A glutamate at the end of a helix stands out as the only acidic residue in this site, a patch rich in alanine and serine on a bacterial DUF4242 domain-containing protein. The binder is a nanobody, numbered sequentially along its chain.

Target sequence: MYIVVEHTITNPDVFFGLASRVAEAPSGINALQFFPSVSKDRAVCLWEAKSIDALKGFLEHLTAQSSRNTYYTVDSTKAMGLPSKKSAA

Starting nanobody: QVQLVETGGGLVQAGGSLRLSCVASGGAAIIIAMGWFRQAPGKERDFVAGIDWGNGKTYYQDSVKGRFTISRDNAKNTVYLQMNSLKPEDTAVYYCKALFIVLTSSPYFADVWGRGTLVTVSS

This is the structural model for those sequences.
């Protein structure tokens, strides 16, 4: 399923330093898109995971020192502009 | 397409060492990070070690810290895992993973997994 994560960034330097650590995501948890605000106090991410709980299990630890996050499942039947089903890149 | 090929697995006695290699090839892509995961029988695939491809900063699961060392050779698009002081609980299939940016008009994140290499540590 597709999941939107809304970050409220409390420590921008730490938050933006985490990019390579996204690679620590276990199988089935995939980052797709990243939309940081110009002011660096917010970001919206698109992820693919089997559940919000699975994604939280990875992201809450990773971002604990740099953002507070909220999550919602995307209605894929109404969404526009989702990445085409990511086949092997 | 980016492809990953792992080598270096095998059978080793407890206390021994192995060095794994993973070569990335193919595709017009920017590698952000590479790393190693492992999957023991009946278990989930778990993170072992990762390296930032740009600055070389390393990250380790607590259970391997001090025993395993990840390193890279950017010129060869190769990541290595030096595994020392091996224990039977290190027995698993070890998978290489790369996180990269696909360079299109709207760039996006992608990852790829290798097919794995078996490490068996006998007591």
């Amino acid at each position: 399923m597709y999941i939107v994560v809304e970050h409220t960034i409390t420590n921008p330097d730490v938050f933006f330093g985490l990019a390579s650590r996204v690679a620590e995501a276990p199988s089935g948890i995939n980052a797709l898109q990243f939309f940081p605000s110009v002011s660096k106090d917010r970001a919206v991410c698109l992820w693919e995971a089997k559940s919000i709980d699975a994604l939280k299990g990875f992201l809450e630890h990773l971002t604990a020192q740099s953002s507070r996050n909220t999550y919602y499942t995307v209605d894929s039947t109404k969404a526009m502009g989702l990445p085409s089903k990511k086949s092997a890149a | 397409q980016v492809q990953l090929v792992e080598t270096g697995g095998g059978l080793v006695q407890a206390g021994g060492s192995l060095r794994l290699s993973c070569v990335a090839s193919g595709g017009a892509a920017i590698i952000i990070a590479m790393g190693w995961f492992r999957q023991a029988p009946g278990k989930e695939r778990d993170f072992v070690a990762g390296i930032d491809w740009g600055n070389g900063k390393t990250y380790y699961q607590d259970s391997v810290k001090g025993r395993f060392t990840i390193s890279r050779d950017n010129a060869k698009n190769t990541v290595y895992l030096q595994m020392n002081s091996l224990k039977p609980e290190d027995t698993a299939v070890y998978y290489c993973k790369a996180l990269f940016i696909v360079l299109t008009s709207s760039p996006y994140f992608a990852d790829v997994w290798g097919r794995g290499t078996l490490v068996t540590v006998s007591s």

That glutamate is the target's E24. Its helix, including A19 to A23, leads through a loop into a strand running from N30 to F34. The nanobody meets the helix with CDR1, CDR2 and part of CDR3, lays CDR3 along the strand, and covers E24 and the loop with framework residues. All structures and outcomes here are computed, and no experiment backs them.

Changes are always in the nanobody, and the residues they contact are the target's. Each design builds on the baseline, meaning the best design so far, and is compared with it.

Design 1 combines I32L in CDR1 with Y108F in CDR3 and is predicted to weaken binding. Originally I32 rests against S20 and Y108 only grazes L32. The variant has no reliable placement on the target, so these conservative changes cannot be judged separately.

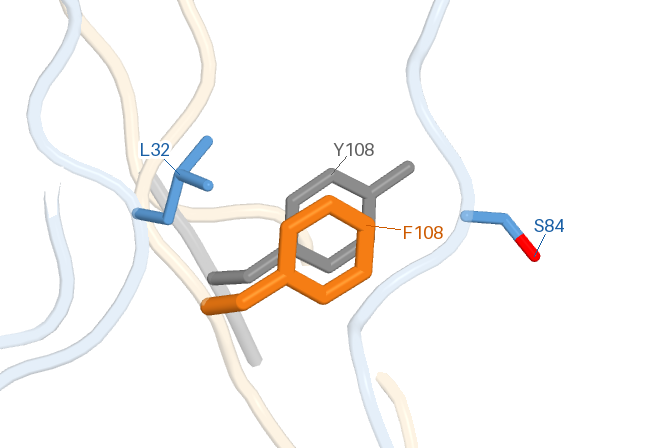
Y108F near the target's L32 and S84, with the old side chain gray, the new one orange and target residues blue. Here and below, any dashes link polar atoms that lie close in one sampled model; the text goes by what most predictions agree on, which may be fewer bonds.

With G54S in CDR2 and D111N in CDR3, design 2 outperforms in silico and becomes the baseline. Position 54 makes no consistent contact either way, while 111 shifts from brushing I29 and N30 to brushing N30 and A31. Removing a charge beside the strand may help, but such faint contacts explain little.

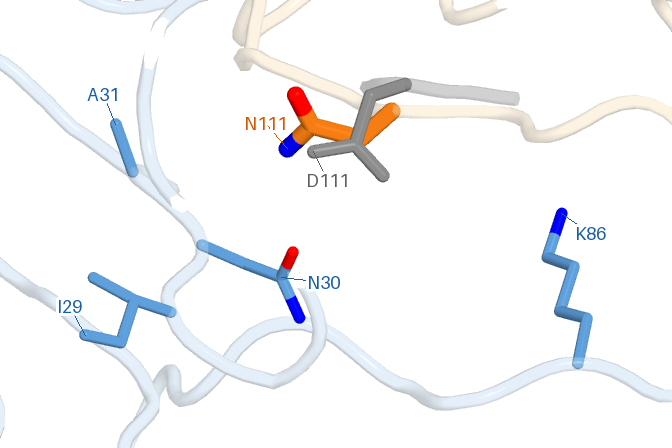
D111N with the target's I29, N30, A31 and K86.

Design 3 makes A33E in CDR1, Y59T in CDR2 and F109W in CDR3, and is far less likely to bind, by the model. In the baseline, A33 sits against S20, Y59 leans on R21, and F109 covers A31 to F34 while forming a backbone hydrogen bond with L32. No dependable pose remains. Crowding at 33 or 109 is plausible, though neither is isolated.

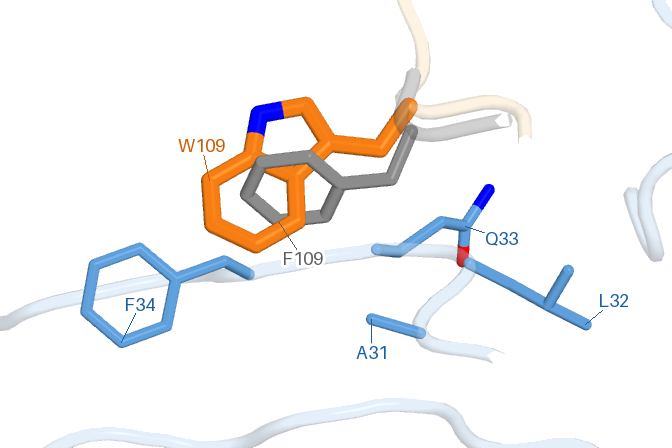
F109W beside the target's strand from A31 to F34.

Design 4 tries Y59E, F109Y and, in CDR3, K97M, and the modelled interaction gets much weaker. K97 normally hydrogen-bonds to the backbone of A23 and A25. Methionine has no amine to offer those carbonyls, which may be why the model cannot settle on a pose, although the contacts with R21 and the strand are altered too.

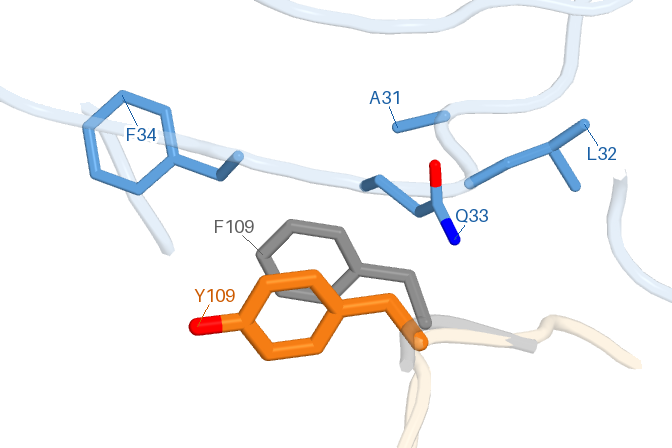
F109Y laid onto the earlier design's pose, with the target's A31, L32, Q33 and F34.

Y59F and N111F, in design 5, are together expected to hurt. F59 keeps the contact with R21, and F111 reaches V22, A23, N30 and A31, where asparagine hardly touched the target. The contacts don't explain the decline, but they show that covering more surface need not improve a design.

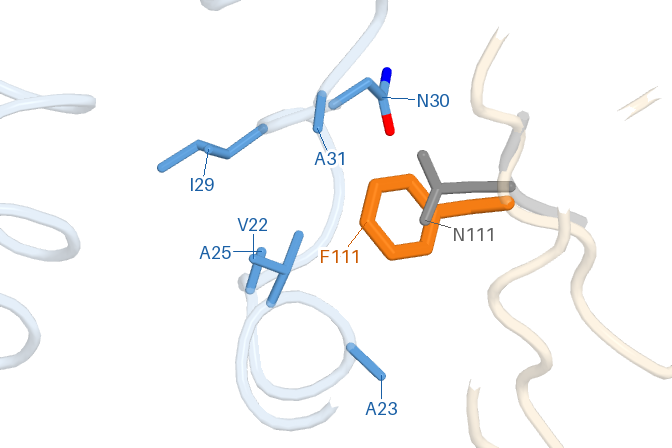
N111F among the target's V22, A23, A25, I29, N30 and A31.

Design 6 carries F109L alone, and predicted binding is about the same, so the baseline stays. Leucine holds on to A31 and L32 but gives up Q33, F34 and the backbone hydrogen bond. Hydrophobic cover of the near end of the strand seems to be enough.

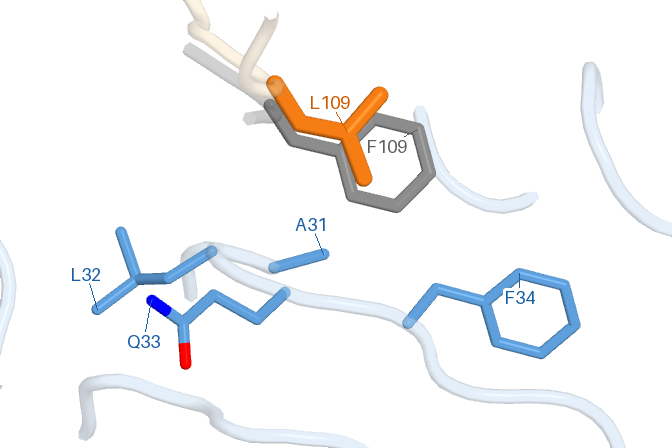
F109L against the target's A31, L32, Q33 and F34.

Design 7 brings Y59D, K97L and another CDR3 change, L99M, and underperforms badly in silico. The old side chains meet R21, the backbone of A23 and A25, and the V22/A23 surface, respectively. The new set cannot be placed with confidence. As in design 4, losing the lysine comes with an acid at 59, and either could be responsible.

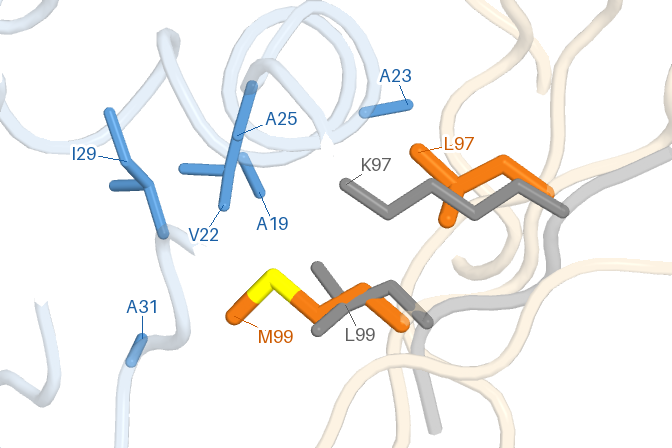
K97L and L99M with the target's A19, V22, A23, A25, I29 and A31.

In design 8, L99F alone is predicted to strengthen binding greatly, and it is carried forward. Phenylalanine keeps leucine's contacts with V22 and A23 and also reaches A31. These small nonpolar side chains leave room for a ring, which probably fills the space between helix and strand. In this new baseline, I32 also touches A19, and N111 hydrogen-bonds to N30.

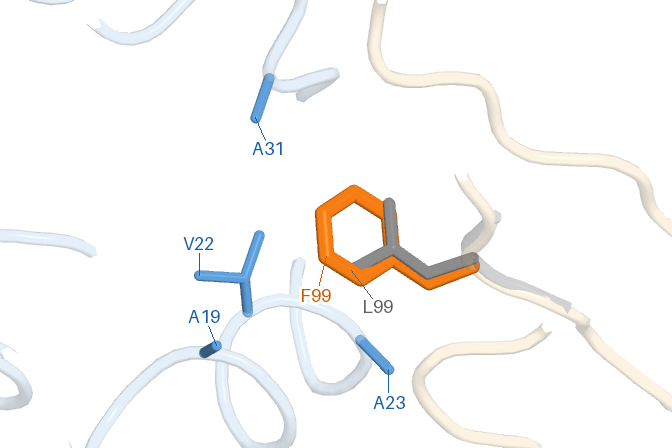
L99F with the target's A19, V22, A23 and A31.

Design 9 pairs I32G with Y59H, and the modelled interaction weakens sharply. H59 still meets R21, but glycine only skims S20, where isoleucine covered both A19 and S20. F99 also loses A31, and a new contact between the nanobody's V102 and A88 does not make up the difference. Removing I32's side chain may loosen the fit along the helix.

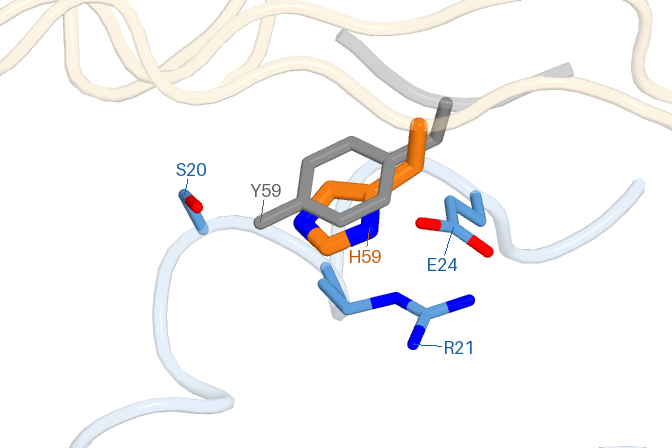
Y59H near the target's S20, R21 and E24.

N111E, the only change in design 10, is expected to hurt a great deal. The hydrogen bond to N30 disappears, leaving glancing contacts with I29, N30 and A88. A carboxylate cannot donate hydrogen bonds as an amide does and is costly to shield from water, so it probably suits this spot poorly.

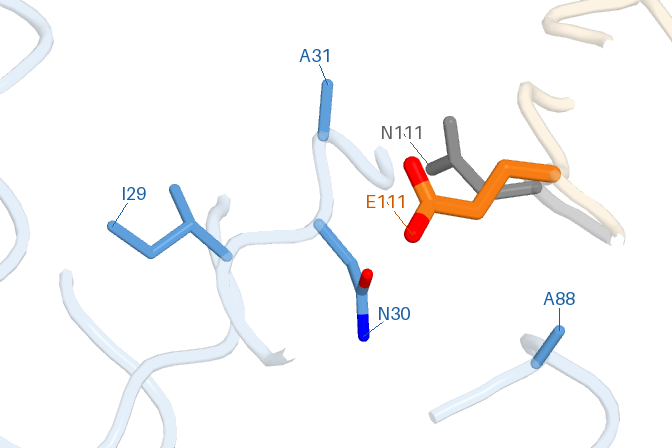
N111E with the target's I29, N30, A31 and A88.

Design 11 combines D52N in CDR2 with Y108F and N111T, and is less likely to bind, by the model. N52 preserves aspartate's contact and hydrogen bond with S20, and F108 trades a faint touch on L32 for contact with P83. T111 no longer hydrogen-bonds to N30, which is the most visible loss and a possible cause.

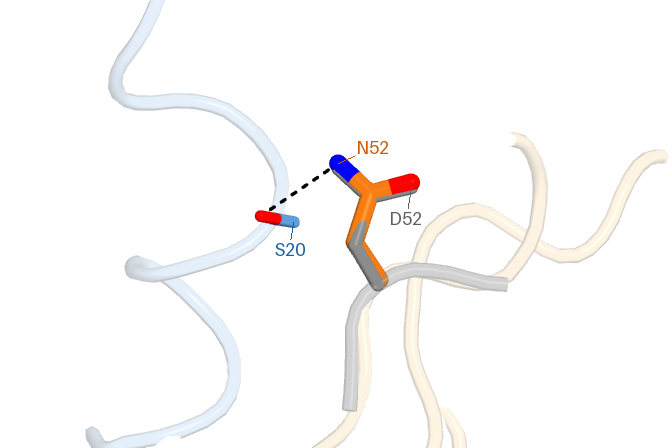
D52N beside the target's S20.

Y59K, F99L and F109Y make up design 12, which is predicted to weaken binding substantially. K59 puts a positive charge near R21 with no compensating salt bridge. Y109 keeps the backbone bond to L32 and picks up Q33, but both it and L99 lose A31, and I32 slips off A19. Repulsion and the uncovered A31 could both contribute.

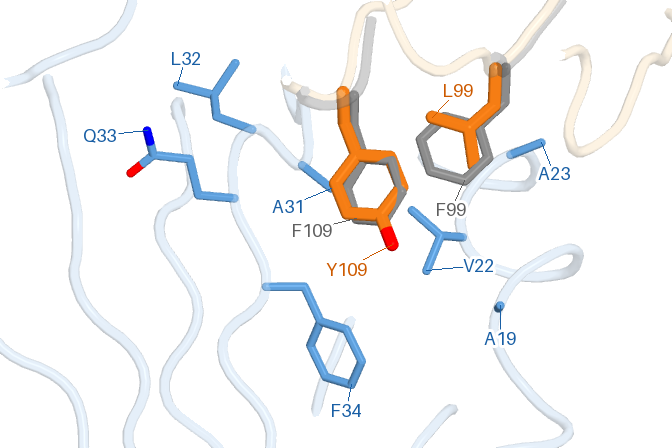
F109Y and F99L with the target's A19, V22, A23 and A31 to F34.

Design 13, with Y59S and F99Y, comes out roughly level in silico and is not kept. Y99 reaches V22, A23 and A31 just as phenylalanine does. S59 exchanges the R21 contact for a hydrogen bond to E24, while I32 loses A19. Position 59 apparently can do without a ring, at least in this combination.

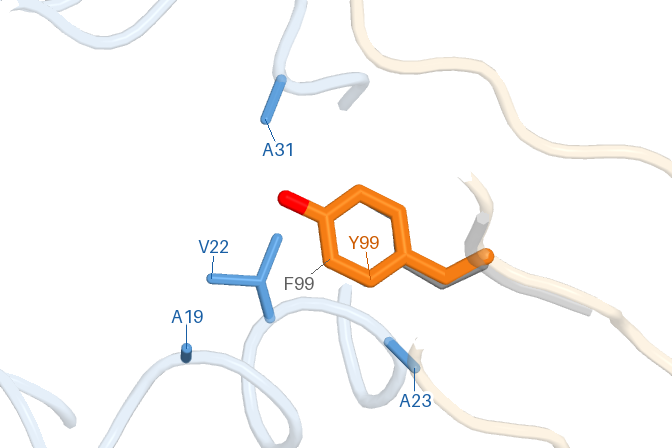
F99Y with the target's A19, V22, A23 and A31.

Design 14 makes D52Q, Y59F and N111F, and the modelled interaction gets far weaker, with no trustworthy pose. The changes replace hydrogen-bond partners of S20 and N30, along with the tyrosine against R21. Design 5 still docked with the same pair of phenylalanines, so the longer side chain at 52, or crowding between F111 and the newer F99, may be involved.

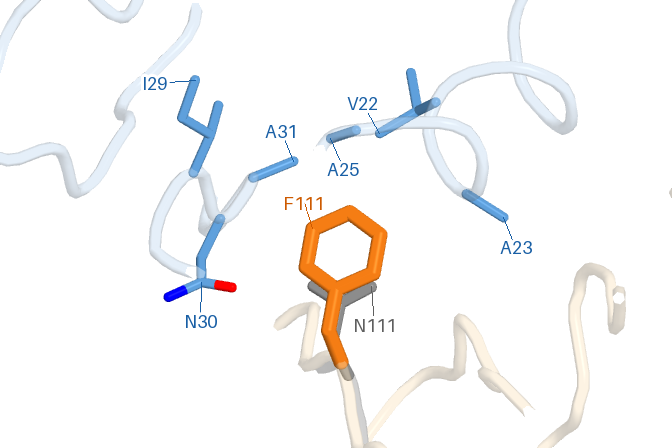
N111F with the target's V22, A23, A25, I29, N30 and A31.

Design 15 combines Y59R, Y108F and N111Q and is expected to help, so all three enter the baseline. R59 still lies against R21, despite their like charges, and now forms a salt bridge with E24, which lysine did not manage in design 12. Q111 swaps the hydrogen bond to N30 for one to the backbone of A31, while contacting both residues. F108 moves from the edge of L32 to S87, and the nanobody's Q1 meets A89. The new polar bonds are attractive explanations, but no change can claim the gain alone.

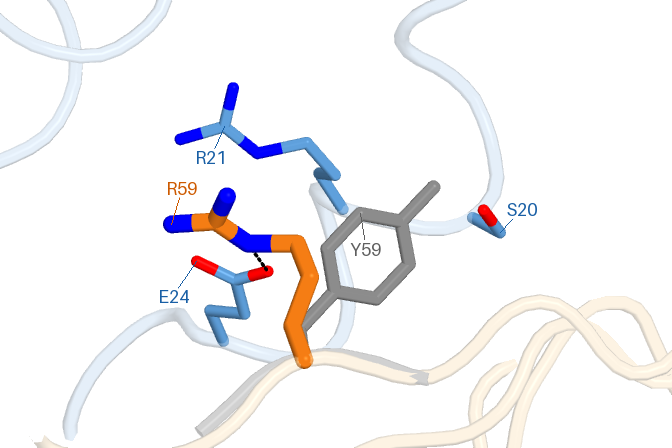
Y59R with the target's S20, R21 and E24.

F99L and F109I in design 16 leave predicted binding essentially unchanged, and the baseline holds. L99 loses A31, while I109 keeps A31, L32 and the backbone bond and trades F34 for Q33. The contacts don't explain why undoing design 8 costs so little. Perhaps I109 and Q111 now cover A31 well enough.

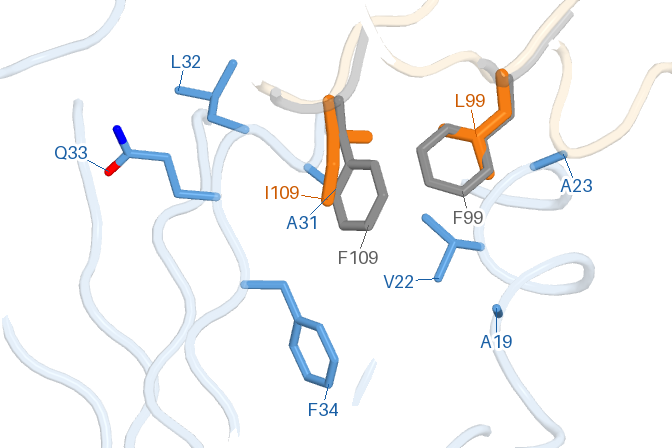
F109I and F99L with the target's A19, V22, A23 and A31 to F34.

Design 17 changes only K97H and is much less likely to bind, by the model. Lysine lies against A23 and bonds to the backbone of A23 and A25, whereas the histidine variant finds no convincing pose. Shorter and mostly uncharged, histidine probably cannot serve those carbonyls. This isolates position 97 and fits the results with methionine and leucine.

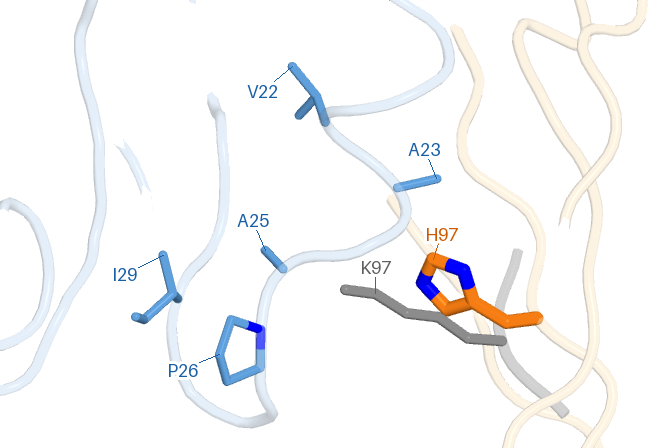
K97H with the target's V22, A23, A25, P26 and I29.

With G27A in CDR1 and D52R, design 18 underperforms in silico. Position 27 has no lasting contact before or after. R52 keeps the bond to S20 and adds one to the backbone of G17, but I32 loses A19. The bulkier arginine may disturb the fit against the helix.

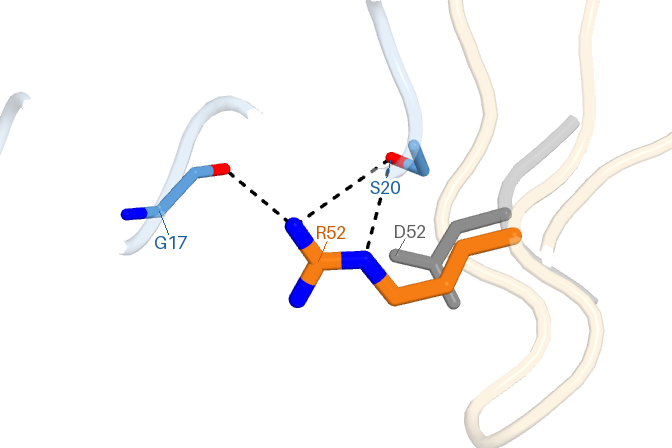
D52R with the target's G17 and S20.

Design 19 puts G27F and I32G into CDR1 and is predicted to weaken binding severely. F27 finds nothing steady to touch, and G32 lets go of A19 and S20. K97 also stops resting against A23, and F99 loses A31. The echo of design 9 suggests that I32 helps seat CDR3 as well.

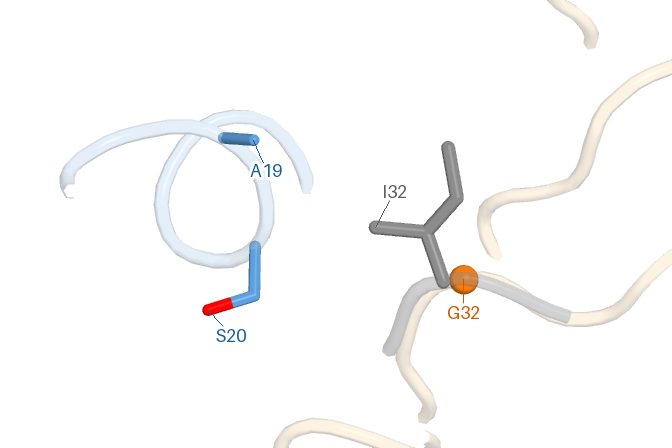
I32G beside the target's A19 and S20.

The best design overall is design 15, predicted to bind far better than the start and with a confidently modelled interface. It carries G54S, Y59R, L99F, Y108F and D111Q, the last reached by way of asparagine.

Final nanobody: QVQLVETGGGLVQAGGSLRLSCVASGGAAIIIAMGWFRQAPGKERDFVAGIDWSNGKTRYQDSVKGRFTISRDNAKNTVYLQMNSLKPEDTAVYYCKAFFIVLTSSPFFAQVWGRGTLVTVSS

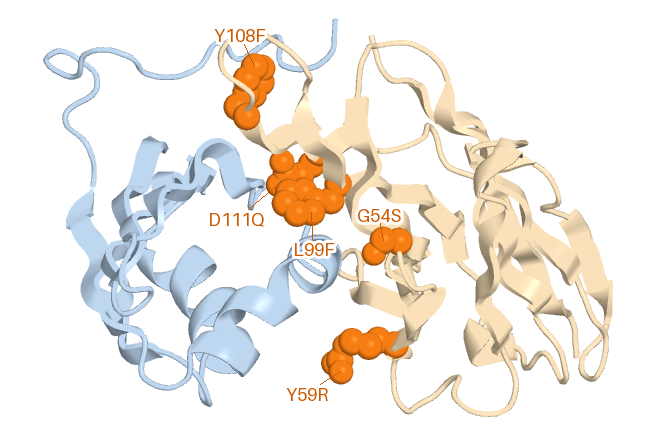
The whole final complex, with the target pale blue, the nanobody pale orange and side chains that differ from the start as orange spheres.

For this target, the predictions favor a binder that spans helix and strand and satisfies the exposed backbone between them. Lysine at 97 serves the backbone of A23 and A25, and every design that replaces it loses its pose. Position 99 favors an aromatic ring over V22, A23 and A31, although leucine is tolerated in the setting of design 16. Position 109 suits phenylalanine, leucine or isoleucine against A31 and L32, and 111 favors a neutral amide that can hydrogen-bond to N30 or the backbone of A31.

Along the helix, the predictions favor keeping I32 over A19 and S20, the small A33 and the hydrogen-bonding D52 against S20, and an arginine at 59 that reaches E24. The framework's F37 and F47 lie against that glutamate, and W113 against S27, though none of these is varied. The clearest things to avoid are glutamate at 111 and loss of the lysine at 97. Glycine at 32, acids at 59 and tyrosine or tryptophan at 109 also go with much weaker predicted binding, but appear only alongside other changes.